Biochemist: The target is the Holliday junction resolvase from Companilactobacillus: MFLKMTIEGEPVAAQRPRITRRGTYTPPKYAEYKKNIEEQYRKEFNNEQLFERGEPLKVELHFYRSIQKSISNKEHERRASHEVKPAIKSDLDNYIKSVFDGLKCAWFDDGQIVEINATKDYDEQPRVEVTIEKINS
The starting nanobody, numbered sequentially, is: QVQLQESGGGLVQAGGSLRLSCAGSGRDFDADYMAWFRQAPGKEREFVSSINLGSGAEVYRDSVKGRFTIARDNAANAVYLQMNSLKPEDTAVYYCAAGKAFGPYTYWGQGTQVTVSS

Here is the predicted structure of the unmutated complex.
Amino acid sequence: MFLKMTIEGEPVAAQRPRITRRGTYTPPKYAEYKKNIEEQYRKEFNNEQLFERGEPLKVELHFYRSIQKSISNKEHERRASHEVKPAIKSDLDNYIKSVFDGLKCAWFDDGQIVEINATKDYDEQPRVEVTIEKINS
Amino acid sequence: QVQLQESGGGLVQAGGSLRLSCAGSGRDFDADYMAWFRQAPGKEREFVSSINLGSGAEVYRDSVKGRFTIARDNAANAVYLQMNSLKPEDTAVYYCAAGKAFGPYTYWGQGTQVTVSS
């Protein structure tokens, strides 16, 4: 199987659990993001198991972060056309981890993922474009 | 009453292209996803591709990935299947289907013949 989906909204980077006197917890924004990704996947693909145990998978992730509002119209256009890249926080690897944590229901084991292609850009419509495919071996 | 009508089938040489169309009609057309299935003579009907009408999420069987593209036009209550790099193995009757999330495919078209010659 090969699928495409779009996660609408501002990408949220993975955050480390916080240690407090009462224990360890995951920050609420990240916890909600992961939960929403899982719920979206299950709804959009009818809660079906599209990928089997042991199948090698390729994942493509294209992250689009929002464009800052407090910049000139000229700079806004350069970012909207992908001429300027977001060489800023958040780190791309933390973006990838957040989406993978939300998509764990799509596969049996993270070890099935043998290839990742990922990008980070500005865009007027913040989102993550996702492709998951079985690689024929 | 909901009706699905396929079009765009025909005879094509291997390596060629076809574009199938499926138009949904009826005032009560209420579907969450639409799909293409195909059935060759003597074989079971098989899933080809689907699209979620709300989100645009797409699914493809392995044998058609990179060659077939599903698209939606919600204003026209239609979906399309662009079929490129066609092979004789793609020869089948192609059916359009529609359904609600978490439900079966409730509505089916009558099918359109696709024949790919070598």

Structural biologist: All the structures and outcomes here are computed predictions, untested by experiment.

Biochemist: The first mutant combines Y33I in CDR1 with G99A, A101S and F102G in CDR3. Tyr33 hydrogen-bonds to target Asn46, which Ala101 grazes; Gly99 has no steady contact; Phe102 lies against target Arg42, Lys43, Asn46 and Asn47. Is binding impaired?

Structural biologist: No, it's predicted to be preserved, and the start remains our baseline. Tyr33's hydrogen bond and Phe102's packing go, perhaps offset by new bonds from Ser101 and binder Asn52 to the target's backbone.

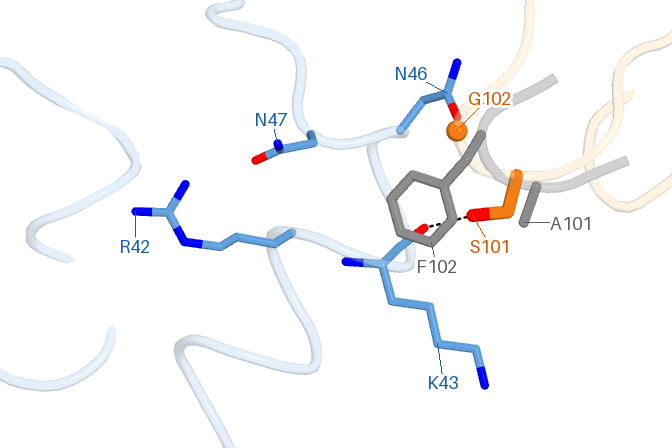
F102G and A101S beside target Lys43 and Asn46, with old side chains gray, new ones orange and target residues blue. Dashes in these pictures mark polar contacts in a single prediction; the text counts only contacts that most of the models share.

Biochemist: Ser55 in CDR2 hydrogen-bonds to target Glu44. Can S55D out-bind the baseline?

Structural biologist: No, it falls far short in the prediction, with no reliable pose. Aspartate probably replaces a hydrogen-bond donor with a charge that repels Glu44.

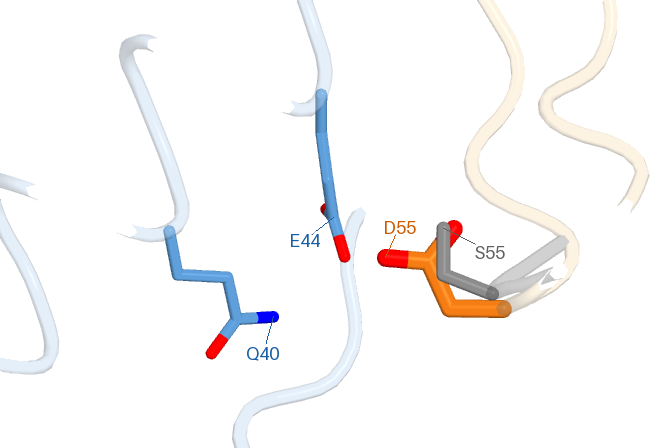
S55D overlaid on the baseline pose, near target Gln40 and Glu44.

Biochemist: Take Y33L, A57N, V59Q and A101S. Tyr33 and Ala101 meet target Asn46; in CDR2, Ala57 contacts target Met5, Glu44 and Phe45, and Val59 contacts Phe45 and Leu50. Do these loosen the hold?

Structural biologist: Yes, the modelled hold is greatly reduced, and no convincing complex forms. Polar amides may suit that largely hydrophobic patch poorly, but no single mutation can be blamed.

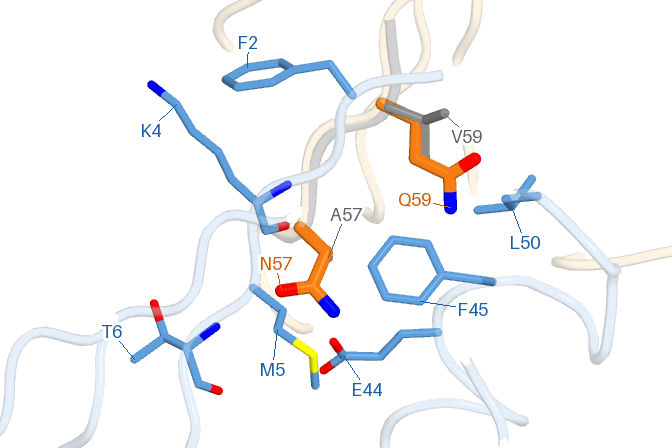
V59Q and A57N overlaid on the baseline pose, near target Met5, Phe45 and Leu50.

Biochemist: Following Y33H alone, at the tyrosine bonded to target Asn46, how does binding compare?

Structural biologist: It's predicted to be better, making this the new baseline. His33 only brushes Asn46, so the hydrogen bond seems dispensable, though the contacts don't explain the gain.

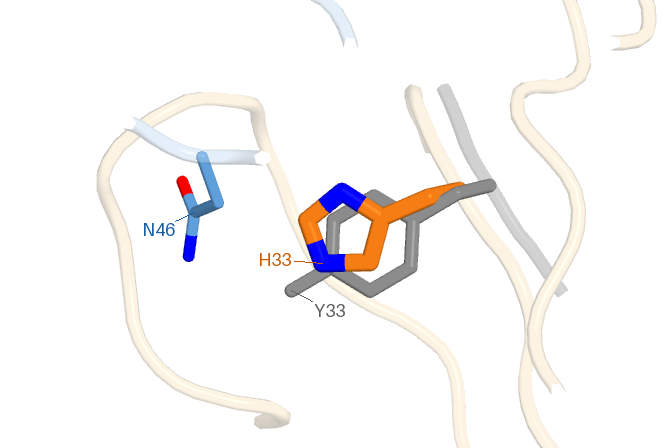
Y33H beside target Asn46.

Biochemist: Ala57 sits against target Met5, Glu44 and Phe45. Is binding impaired by A57T?

Structural biologist: Yes, severely, in the prediction, and the binder finds no dependable pose. In this background, the branched side chain may not fit.

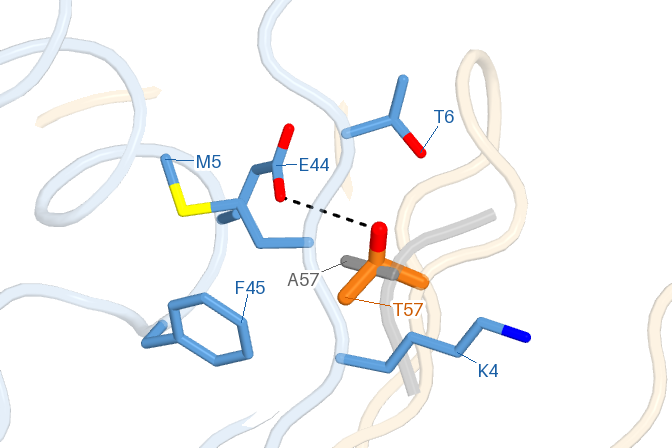
A57T near target Met5, Glu44 and Phe45.

Biochemist: Phe102 rests on target Arg42, Lys43, Asn46 and Asn47. Can F102Y beat the baseline?

Structural biologist: No, it's a predicted tie, so phenylalanine stays. Tyrosine keeps that packing and adds a hydrogen bond to the backbone of Lys43, perhaps worth little more than a bond to water.

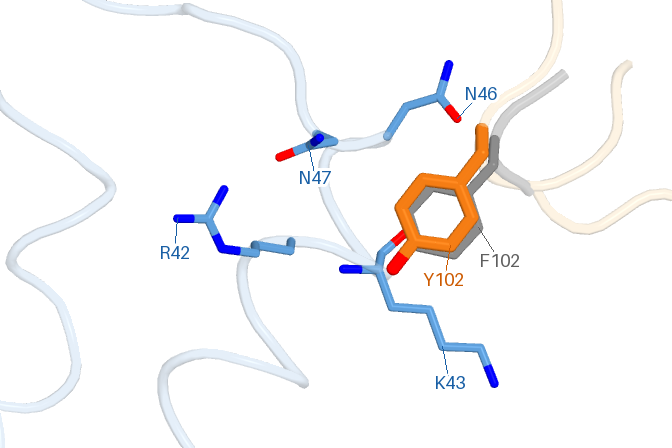
F102Y among target Arg42, Lys43, Asn46 and Asn47.

Biochemist: Pro104 in CDR3 makes no lasting target contact. Does P104D weaken the hold?

Structural biologist: No, the computed hold becomes firmer, and this is now the baseline. Asp104 hardly reaches target Asn46, but binder Phe102 moves onto target Phe45 and Glu48, and binder Asn52 bonds to target Glu44, while CDR2 sheds some packing. Removing proline's backbone constraint may let the loop resettle.

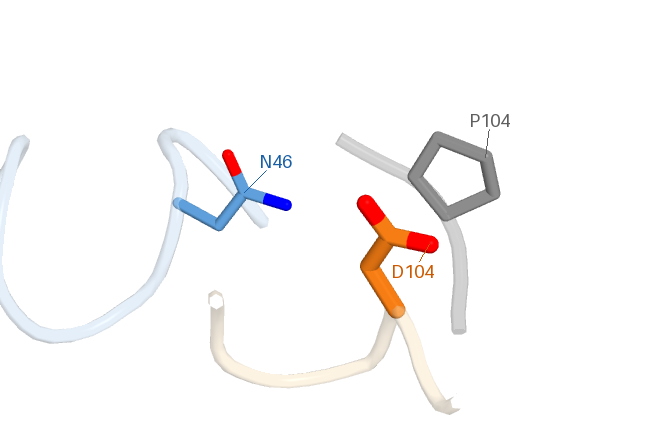
P104D near target Asn46.

Biochemist: Next come H33F, A57M, F102L and G103R. His33 grazes target Glu44, Ala57 contacts Met5 and Glu44, Phe102 covers Phe45, Glu48 and Leu50, and Gly103 has no steady partner. How does this mutant compare?

Structural biologist: It's predicted to bind far worse, with no trustworthy pose. Methionine could overcrowd position 57, but the other mutations may contribute.

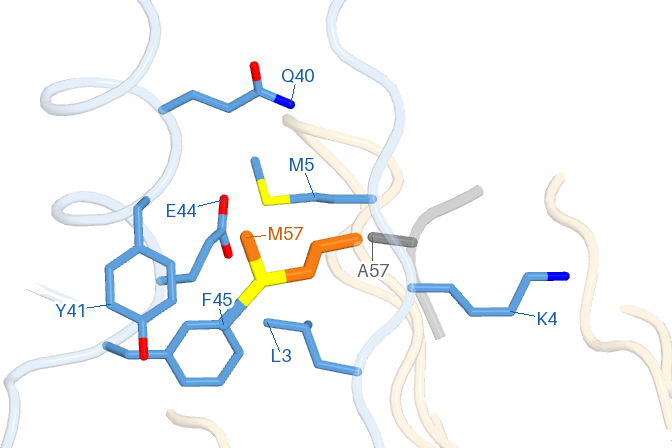
A57M near target Met5, Glu44 and Phe45.

Biochemist: Asn52 in CDR2 hydrogen-bonds to target Glu44. Is binding impaired by N52Y?

Structural biologist: Yes, the prediction has it impaired. Tyr52 lies against target Lys43 and Glu44 without that bond, and binder Phe102 leaves target Glu48. The ring may be too bulky here.

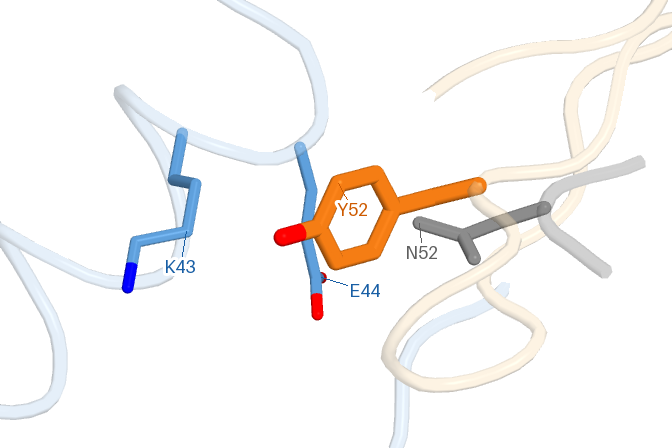
N52Y beside target Lys43 and Glu44.

Biochemist: Consider D30S, H33T, A57T and D104S. Asp30 in CDR1 has no steady contact, His33 and Asp104 skim target Glu44 and Asn46 respectively, and Ala57 touches Met5 and Glu44. Can this mutant out-bind the baseline?

Structural biologist: Yes, it's predicted to, and all four carry forward. Thr57 nestles against target Met5 and Phe45 and hydrogen-bonds to Glu44, which loses its bond to binder Asn52. Phe102's backbone bond switches from target Asn46 to Glu44, while the other new residues make little or no contact. A57T fared badly earlier, so its effect apparently depends on the surrounding sequence.

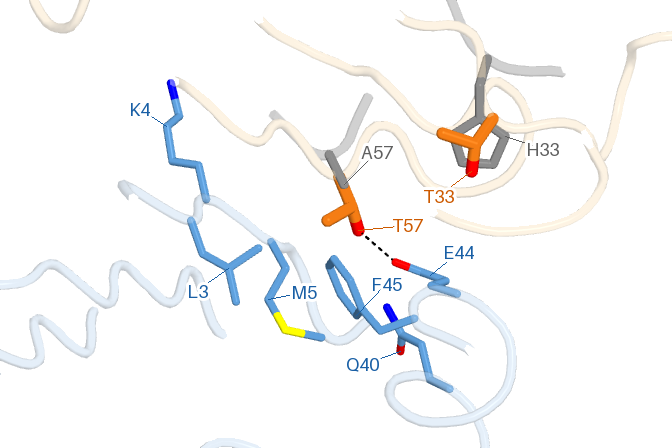
A57T and H33T with target Met5, Glu44 and Phe45.

Biochemist: What about G54R, T57A, A101S and F102G? Gly54 in CDR2 has no steady contact, Thr57 bonds to target Glu44, Ala101 skims Lys43, Glu44 and Asn46, and Phe102 covers Phe45, Glu48 and Leu50. Is the hold reduced?

Structural biologist: Yes, sharply in the model, and the pose shifts. Arg54 approaches the like-charged target Lys43, Thr57's bond disappears, and Gly102 offers no side-chain packing. Any of these could contribute.

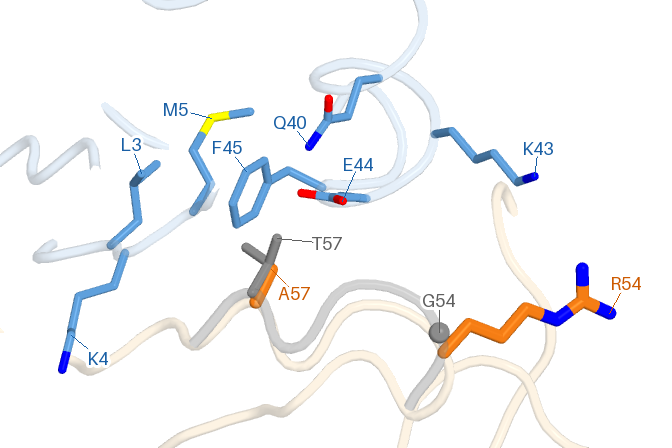
T57A and G54R near target Lys43, Glu44 and Phe45.

Biochemist: Now G56H, K100R, F102L and S104I. Gly56 grazes target Lys4, Lys100 has no steady partner, Phe102 covers the same patch, and Ser104 grazes target Asn46. How does binding compare?

Structural biologist: It's computed to be far worse. Leu102 keeps phenylalanine's partners, Ile104 leans on Asn46, and His56 and Arg100 scarcely touch the target, so the contacts don't account for the drop.

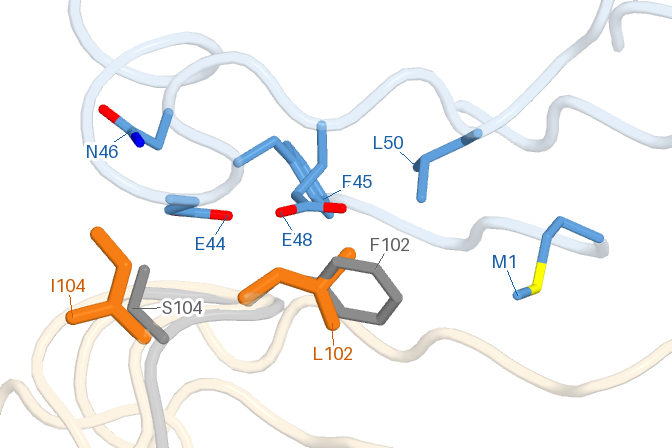
F102L and S104I near target Phe45, Asn46, Glu48 and Leu50.

Biochemist: Is binding impaired by F102I alone, replacing the ring on target Phe45, Glu48 and Leu50?

Structural biologist: Yes, it's predicted to weaken. Isoleucine keeps the backbone bond to target Glu44 but loses Leu50, suggesting that the ring's reach matters in this pose.

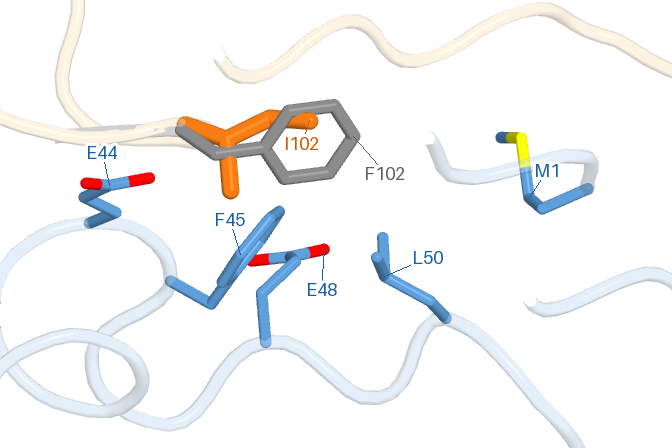
F102I near target Phe45, Glu48 and Leu50.

Biochemist: Glu58 in CDR2 rests on target Lys4 and pairs with it backbone to backbone. Can E58F outdo the baseline?

Structural biologist: No, they tie in the prediction, and glutamate stays. Phe58 adds contact with target Phe2 and keeps the backbone bond, which probably matters more than the side chain.

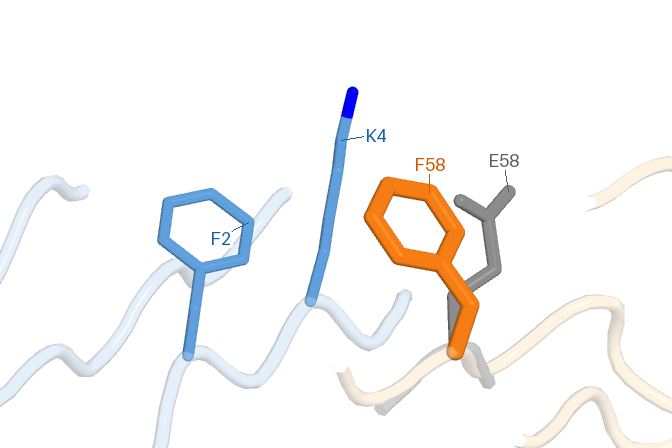
E58F beside target Phe2 and Lys4.

Biochemist: Thr57 touches target Met5 and Phe45 and bonds to Glu44. Does T57A alone reduce the hold?

Structural biologist: Yes, the predicted hold is reduced. Alanine loses that bond and the Met5 contact, and Phe102's backbone bond reverts to target Asn46. That isolates a benefit of threonine in this background.

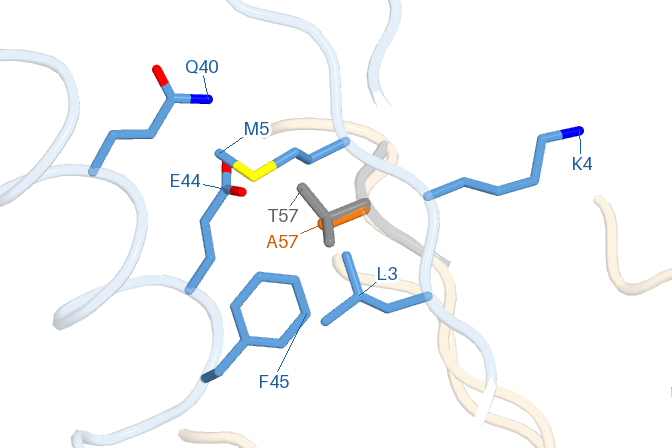
T57A near target Met5, Glu44 and Phe45.

Biochemist: Ser55 still hydrogen-bonds to target Glu44. Following S55T, how does the binder compare?

Structural biologist: It's expected to bind comparably, so serine stays. Threonine retains the bond and adds packing on Glu44, suggesting that the shared hydroxyl is what counts.

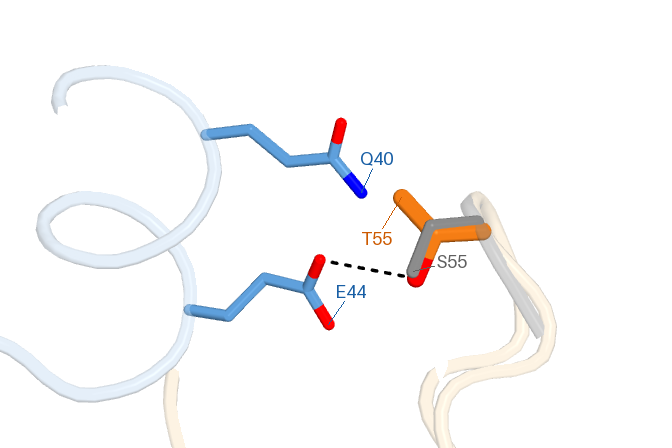
S55T near target Gln40 and Glu44.

Biochemist: Asn52 now simply rests against target Glu44. Is binding impaired by N52K?

Structural biologist: Yes, it's predicted to suffer. Lysine touches Glu44 without forming a salt bridge; its length, or the nearby positive target Lys43, may be the problem.

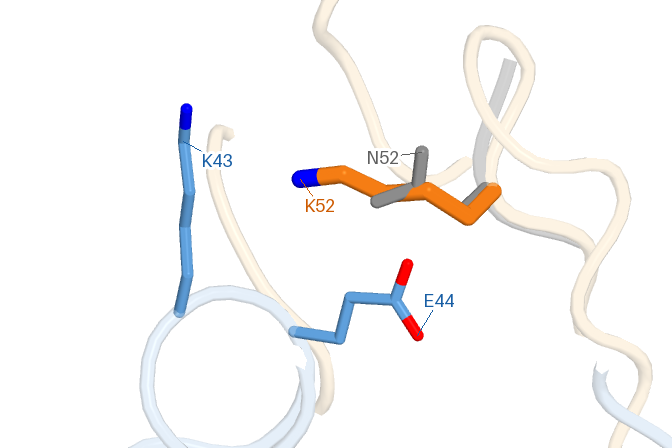
N52K near target Lys43 and Glu44.

Biochemist: Which design is best overall?

Structural biologist: The one carrying D30S, Y33T, A57T and P104S relative to the start. It's predicted to bind far better, with a confidently modelled interface: QVQLQESGGGLVQAGGSLRLSCAGSGRDFSADTMAWFRQAPGKEREFVSSINLGSGTEVYRDSVKGRFTIARDNAANAVYLQMNSLKPEDTAVYYCAAGKAFGSYTYWGQGTQVTVSS

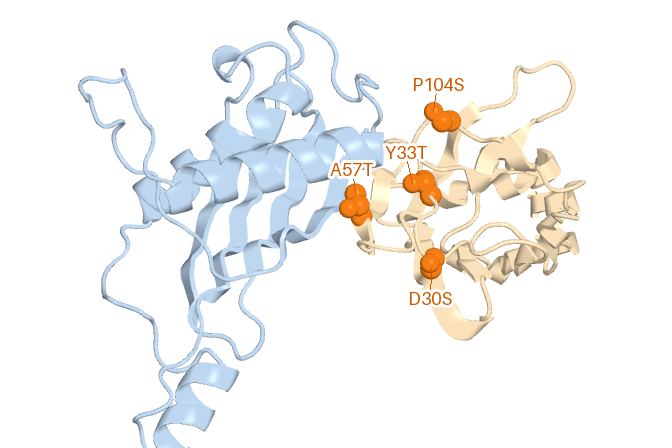
The final complex, target pale blue and binder pale orange, with side chains that differ from the start as orange spheres.

Biochemist: What does this target want from a binder?

Structural biologist: The predictions favor backbone pairing with its first strand: binder Glu58 with target Lys4, and binder Tyr60 with target Phe2. Framework residues support this, with Phe47 and Asp62 meeting target Met1, and Lys65 forming a salt bridge to target Glu133.

On the target's helix, Glu44 favors small hydroxyl donors: serine or threonine at binder position 55 and, in the final background, threonine at 57. Target Phe45 is covered by binder Thr57, Val59 and Phe102, whose aromatic ring also reaches target Leu50. Binder position 52 does best with the compact asparagine, 58 tolerates a very different side chain, and 104 does better with aspartate than proline, ending as serine.

The predictions argue against negative charge at 55, long or bulky residues at 52, and shrinking Phe102 once it sits on Phe45. Positive charge near target Lys43 and larger residues at 57 also look risky, though neither is cleanly isolated as a cause.